Interviewer: A tryptophan on one of the target's strands is the landmark of this site. The target is an IDEAL domain-containing protein from Bacillaceae, and the binder is a nanobody, numbered sequentially rather than by an antibody scheme.

The target sequence: MLHSYFAVVHPSTLEARYFKNTKVNKLTLHEGDHLHITDQGFYKNGEGWFILTYINEITHVYMSFADIDSYIEKKLLMNAADIEMKASLWQKQIDQALSERNREWFTFVSRKLASLKLANW

The starting nanobody: QVQLQESGGGLVQAGGSLRLSCAASGSIIRFSEMDWDRQAPGKQRELVATIFIIGIRMYADSVKGRFTISRDNAKNTVYLQMNSLKPEDTAVYYCNAQRFLGGGGSYQYWGQGTQVTVSS

What kind of evidence do we have?

Designer: Every structure and binding effect here is computed, and none is measured in a laboratory.

Interviewer: The first candidate changes the nanobody's isoleucine 56 to valine, in CDR2. What happens?

Designer: The starting design has no reliable placement on the target, so Ile56 has no known partners. Predicted binding is essentially unchanged. Placement stays uncertain with the shorter side chain, and the start remains the running best.

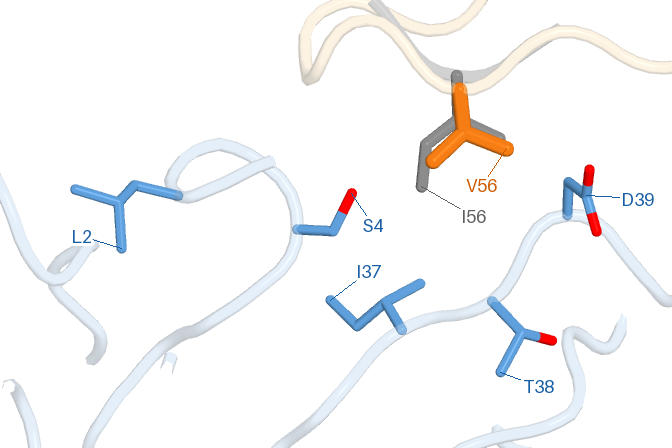
Isoleucine 56 to valine, with the old side chain gray, the new one orange, and target residues including Ile37 and Asp39 blue. Dashes in these pictures mark polar contacts in a single prediction; the description keeps to bonds found in a majority of the models.

Interviewer: And glutamine 108 to aspartate, in CDR3?

Designer: Gln108's contacts are equally unknown. This candidate underperforms in silico and is dropped. It adds a negative charge, but there is no dependable structure to explain the loss.

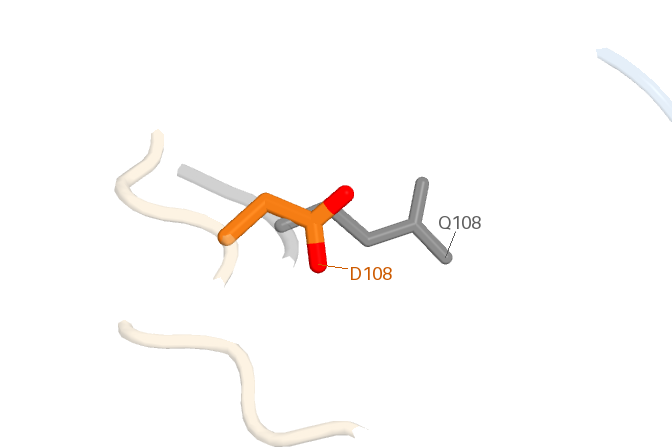
Glutamine 108 to aspartate, with no target residue close enough to draw.

Interviewer: What about methionine 58 to phenylalanine in CDR2, together with arginine 99 to lysine in CDR3?

Designer: Neither old residue has assignable contacts. The pair is predicted to strengthen binding and becomes the running best. The nanobody now has a defined position: Phe58 rests against the target's Asp39, Gln40, Gly41, Trp49 and Ile51, while Lys99 forms a salt bridge with the target's Glu73. Both ring packing and charge pairing plausibly help, and this candidate cannot separate them.

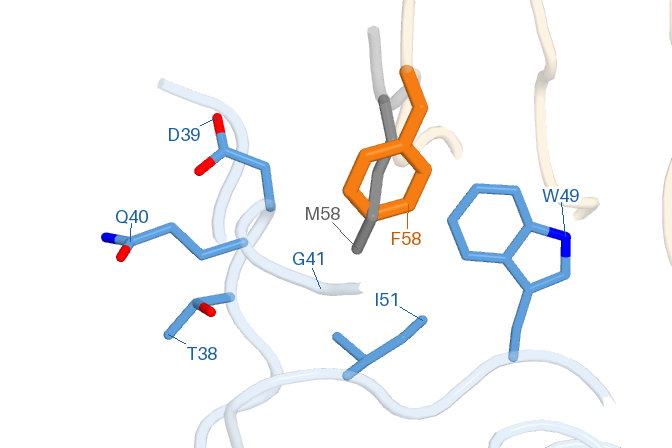
Methionine 58 to phenylalanine, with target residues including Asp39, Gly41, Trp49 and Ile51.

Interviewer: How does phenylalanine 58 to glycine fare?

Designer: The ring covers the target's Asp39 to Gly41 stretch, plus Trp49 and Ile51. Without it, the modelled interaction gets much weaker, and the nanobody's position becomes uncertain. Glycine has no side chain, so it presumably leaves that patch uncovered.

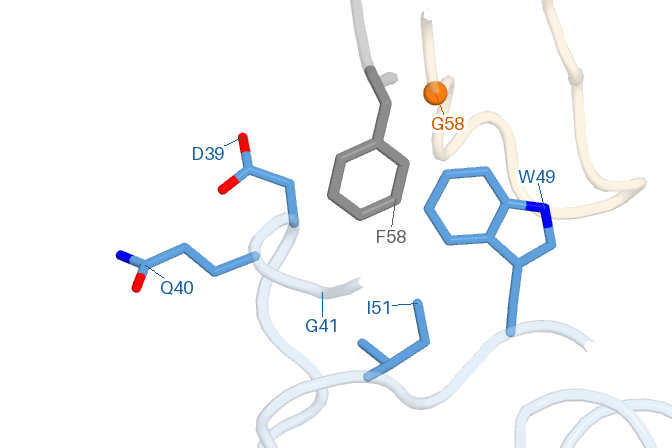
Phenylalanine 58 to glycine, beside the target's Asp39, Gln40, Gly41, Trp49 and Ile51.

Interviewer: In CDR1, what comes of glutamate 33 to glutamine?

Designer: Glu33 makes a hydrogen bond to the target's Trp49. Predicted binding is improved by the replacement, which is carried forward. Gln33 only grazes Trp49, so the contacts do not explain the gain. Perhaps a neutral amide is easier than a charge to shield from water beside an aromatic ring.

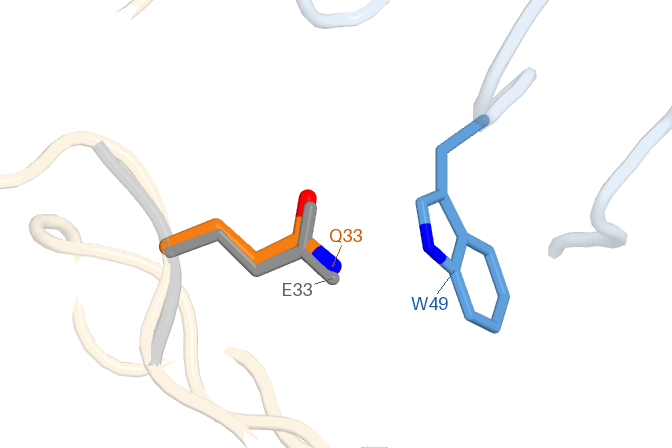
Glutamate 33 to glutamine, next to the target's Trp49.

Interviewer: Back in CDR2, what does isoleucine 54 to tryptophan do?

Designer: Ile54 nestles among the target's Phe6, Ile37 and Phe65. The candidate underperforms badly in silico, with no trustworthy bound arrangement, so Ile54 stays. Those neighbours are hydrophobic, but tryptophan is probably too bulky for the space between them.

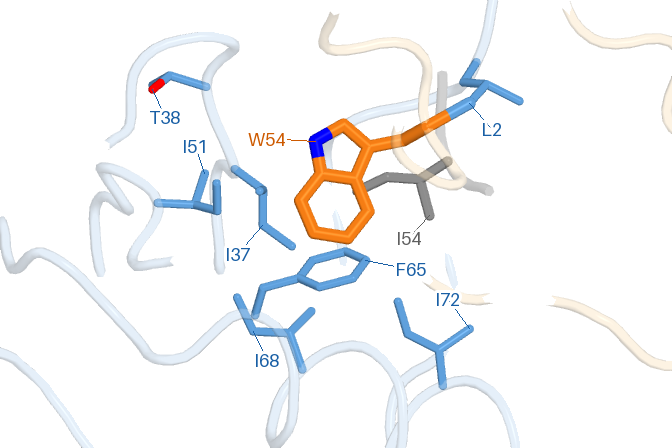
Isoleucine 54 to tryptophan, among target residues including Ile37, Ile51 and Phe65.

Interviewer: And phenylalanine 58 to leucine?

Designer: Phe58 lies against the target patch around Gly41 and Trp49. Leucine is predicted to weaken binding greatly, and the complex loses its clear geometry. A branched hydrophobic side chain apparently cannot stand in for the flat ring.

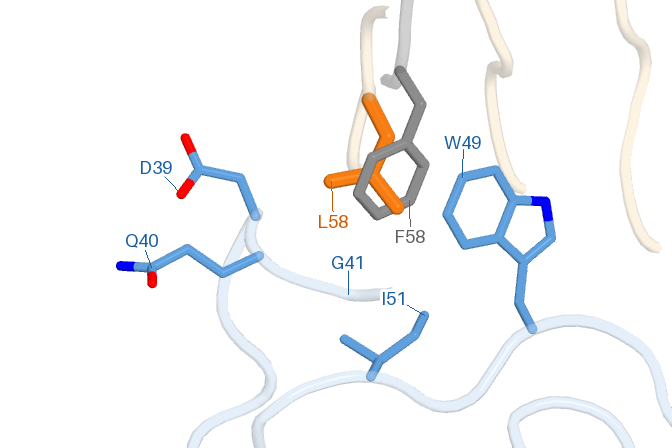
Phenylalanine 58 to leucine, with the target's Asp39, Gln40, Gly41, Trp49 and Ile51.

Interviewer: Suppose phenylalanine 58 to leucine comes with glycine 103 to arginine, in CDR3?

Designer: Phe58 has the same partners as before, and Gly103 has no lasting contact. Predicted binding is reduced, so neither replacement is kept. Leu58 reaches the target's Asp39, Gln40, Trp49 and Ile51 but misses Gly41. The nanobody's Leu47 now meets the target's Tyr43, and its Thr50 hydrogen-bonds to Trp49, but its Arg30 loses hold of the target's Asp69 and Glu73. The setback is smaller than with leucine alone, so Arg103 may compensate somewhat, although it makes no consistent contact that would explain how.

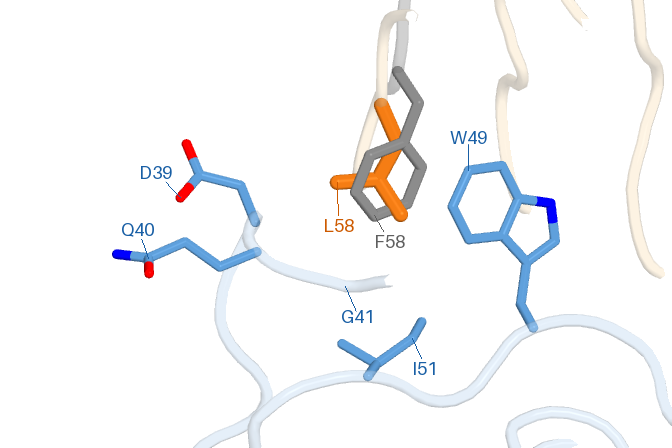
Phenylalanine 58 to leucine in the paired candidate, near target residues including Gly41 and Trp49.

Interviewer: What happens with phenylalanine 52 to leucine, in CDR2?

Designer: Phe52 touches the target's Trp49, Ile51 and Phe65. With leucine the modelled interaction gets stronger, giving a new running best. Leu52 keeps only Phe65, and the nanobody's Ile56 loses contact with the target's Ile37. Lost contacts hardly explain a gain, though a smaller hydrophobic residue may sit with less strain.

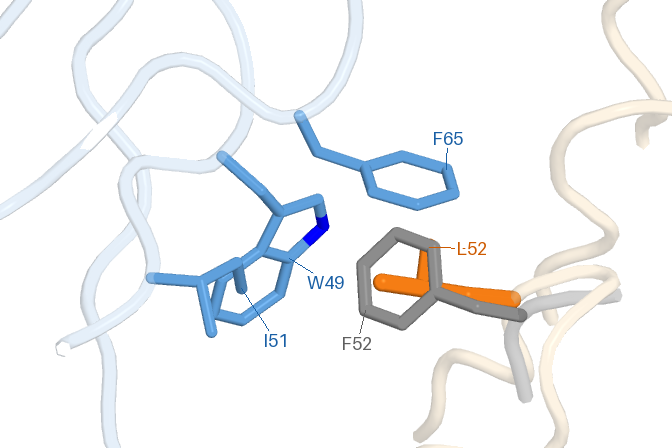
Phenylalanine 52 to leucine, beside the target's Trp49, Ile51 and Phe65.

Interviewer: Then leucine 52 to arginine?

Designer: Leu52 leans on the target's Phe65. Predicted binding is sharply reduced, and no clear placement emerges. A long, charged side chain is likely a poor match for these nonpolar surroundings, and leucine stays.

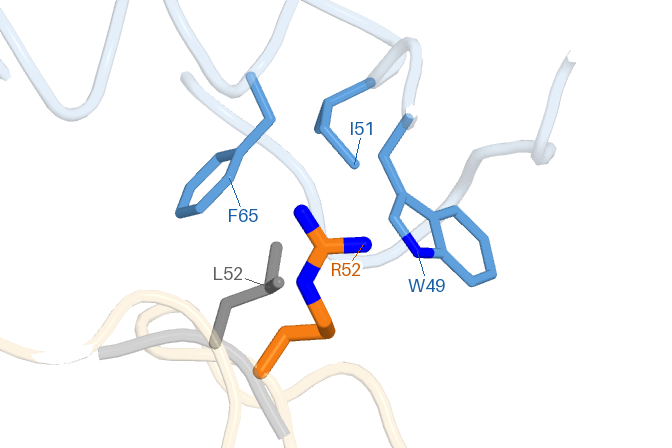
Leucine 52 to arginine, with the target's Trp49, Ile51 and Phe65.

Interviewer: How about leucine 52 to alanine with phenylalanine 58 to methionine?

Designer: Leu52 meets the target's Phe65, and Phe58 the patch around Trp49. This candidate underperforms the running best by a wide margin in silico, and its contacts cannot be assigned reliably. Both replacements probably remove useful packing, but the loss cannot be divided between them.

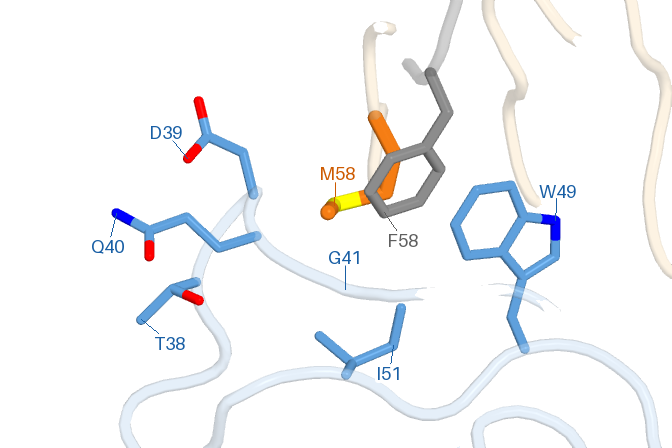
Phenylalanine 58 to methionine in the paired candidate, near target residues including Asp39, Trp49 and Ile51.

Interviewer: What does glycine 55 to isoleucine do in CDR2?

Designer: Gly55 just brushes the target's Leu2. The replacement is predicted to weaken binding severely, leaving the nanobody without a settled position. There may be no room for a branched side chain, or the loop may need a backbone shape that glycine adopts easily.

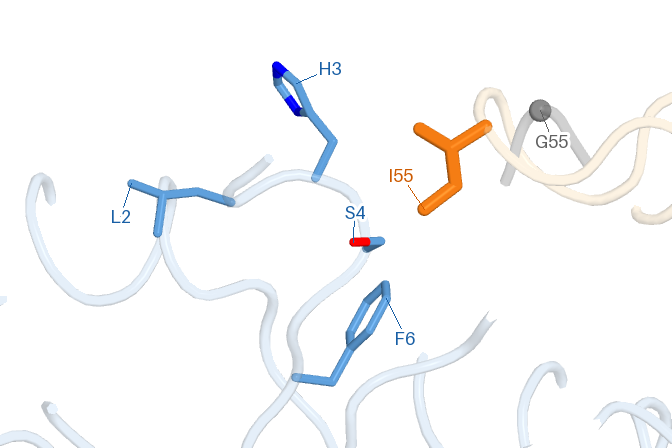
Glycine 55 to isoleucine, near the target's Leu2, His3, Ser4 and Phe6.

Interviewer: And arginine 30 to histidine, in CDR1?

Designer: Arg30 forms salt bridges with Asp69 and Glu73 on a target helix, and also lies against Glu73. The modelled interaction gets weaker, so arginine is retained. His30 holds no stable contact, probably because it is shorter and mostly uncharged at neutral pH.

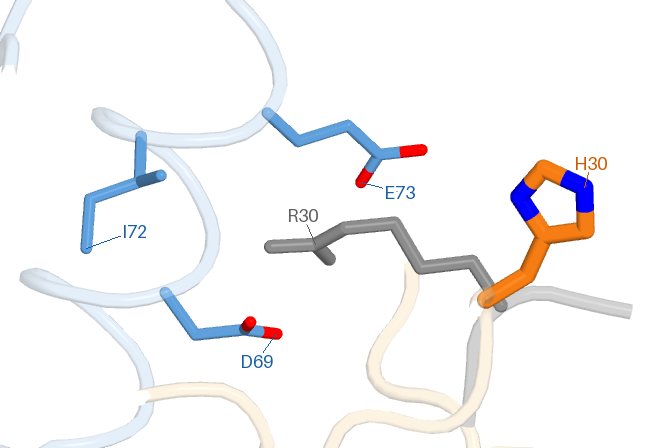
Arginine 30 to histidine, with the target's Asp69, Ile72 and Glu73.

Interviewer: What about phenylalanine 58 to methionine on its own?

Designer: Phe58 still spans the target's Asp39, Gln40, Gly41, Trp49 and Ile51. Restoring the starting residue greatly reduces predicted binding. Met58 keeps all those partners except Gly41, and the nanobody's Ile56 regains the target's Ile37. This isolates the value of phenylalanine in the running best, and suggests that a flexible chain can touch much the same residues without fitting as snugly as a ring.

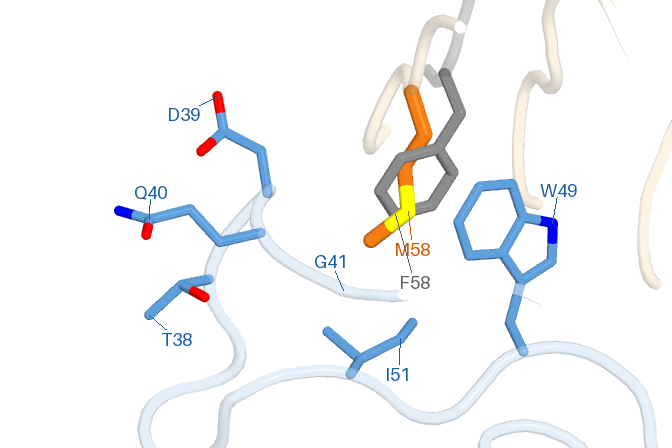
Phenylalanine 58 to methionine, with target residues including Gln40, Gly41 and Trp49.

Interviewer: And phenylalanine 58 to isoleucine?

Designer: Starting from those same ring contacts, the modelled interaction gets far weaker. Ile58 reaches only the target's Trp49. The nanobody's Ile54 and Ile56 pick up the target's Phe6 and Ile37 respectively, while its Phe100 loses the target's Asp69. Like the other nonaromatic residues at position 58, isoleucine seems unable to cover the whole patch, so Phe58 stays.

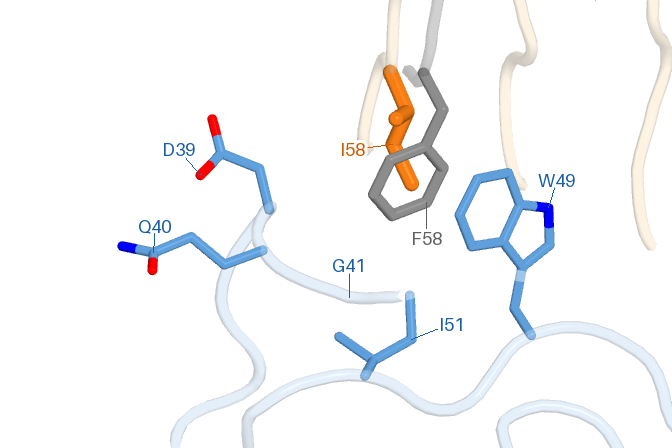
Phenylalanine 58 to isoleucine, beside the target's Asp39, Gln40, Gly41, Trp49 and Ile51.

Interviewer: How does isoleucine 53 to serine fare, in CDR2?

Designer: Ile53 makes only glancing contact with the target's Phe65 and Asp69. The candidate outperforms the running best in silico and takes its place. Ser53 hydrogen-bonds to Asp69, and neighbouring Leu52 gains contact with the target's Ile51. A small hydroxyl group likely suits that carboxylate better than a hydrocarbon does.

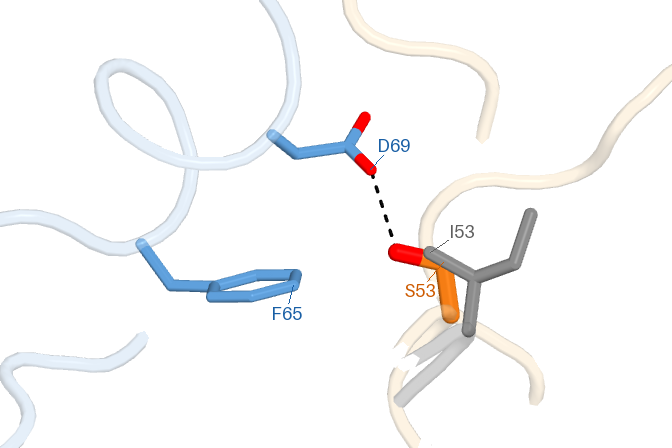
Isoleucine 53 to serine, next to the target's Phe65 and Asp69.

Interviewer: In CDR3, what comes of phenylalanine 100 to lysine?

Designer: Phe100 lies across Phe65, Ala66 and Asp69 on the target's helix. Predicted binding is greatly reduced. Lys100 finds no persistent partner despite the acid nearby, which suggests that this position depends on packing that a positive charge cannot replace.

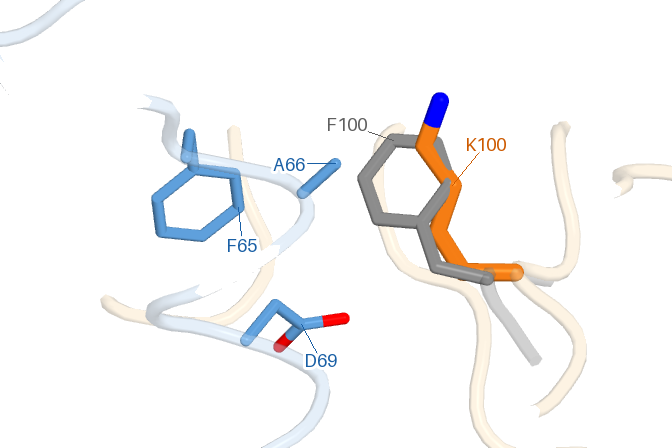
Phenylalanine 100 to lysine, with the target's Phe65, Ala66 and Asp69.

Interviewer: Which design is best overall?

Designer: The one combining glutamate 33 to glutamine, phenylalanine 52 to leucine, isoleucine 53 to serine, methionine 58 to phenylalanine and arginine 99 to lysine. It far outperforms the start in silico, and its interface is predicted with confidence.

Its sequence: QVQLQESGGGLVQAGGSLRLSCAASGSIIRFSQMDWDRQAPGKQRELVATILSIGIRFYADSVKGRFTISRDNAKNTVYLQMNSLKPEDTAVYYCNAQKFLGGGGSYQYWGQGTQVTVSS

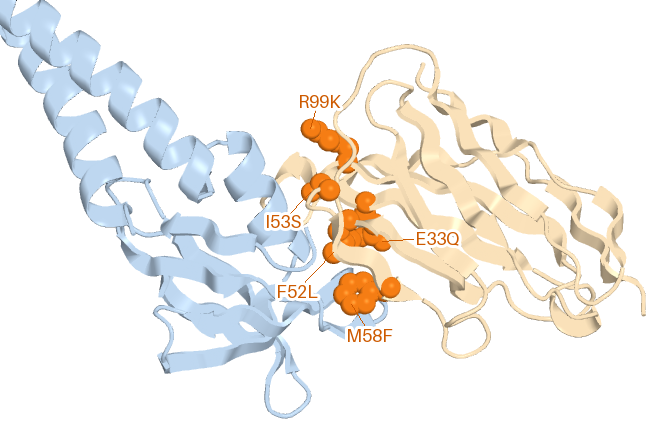
The whole final complex, with the target pale blue, the nanobody pale orange, and side chains that differ from the start as orange spheres.

Interviewer: So what does this target want from a binder?

Designer: The predictions favor a closely fitted hydrophobic centre. Phenylalanine at nanobody position 58 covers the target's Asp39 to Gly41 stretch, Trp49 and Ile51, while phenylalanine at 100 covers the helix around the target's Phe65. Medium-sized aliphatic residues suit positions 52 and 54: both meet Phe65, with Leu52 also reaching the target's Ile51 and Ile54 its Ile37. The nanobody's Thr50 and Ile56 add contacts with the target's Trp49 and Asp39 respectively.

For the target's acidic Asp69 and Glu73, they favor positive charges and hydrogen-bond donors. The nanobody's Arg30 bridges both, Lys99 pairs with Glu73, and Ser32 and Ser53 bond to Asp69. Beside the target's Trp49, they prefer neutral glutamine to glutamate at position 33.

On the nanobody, the predictions argue against giving up the ring at 58, and against histidine at 30, arginine at 52, tryptophan at 54, isoleucine in place of Gly55 and lysine at 100.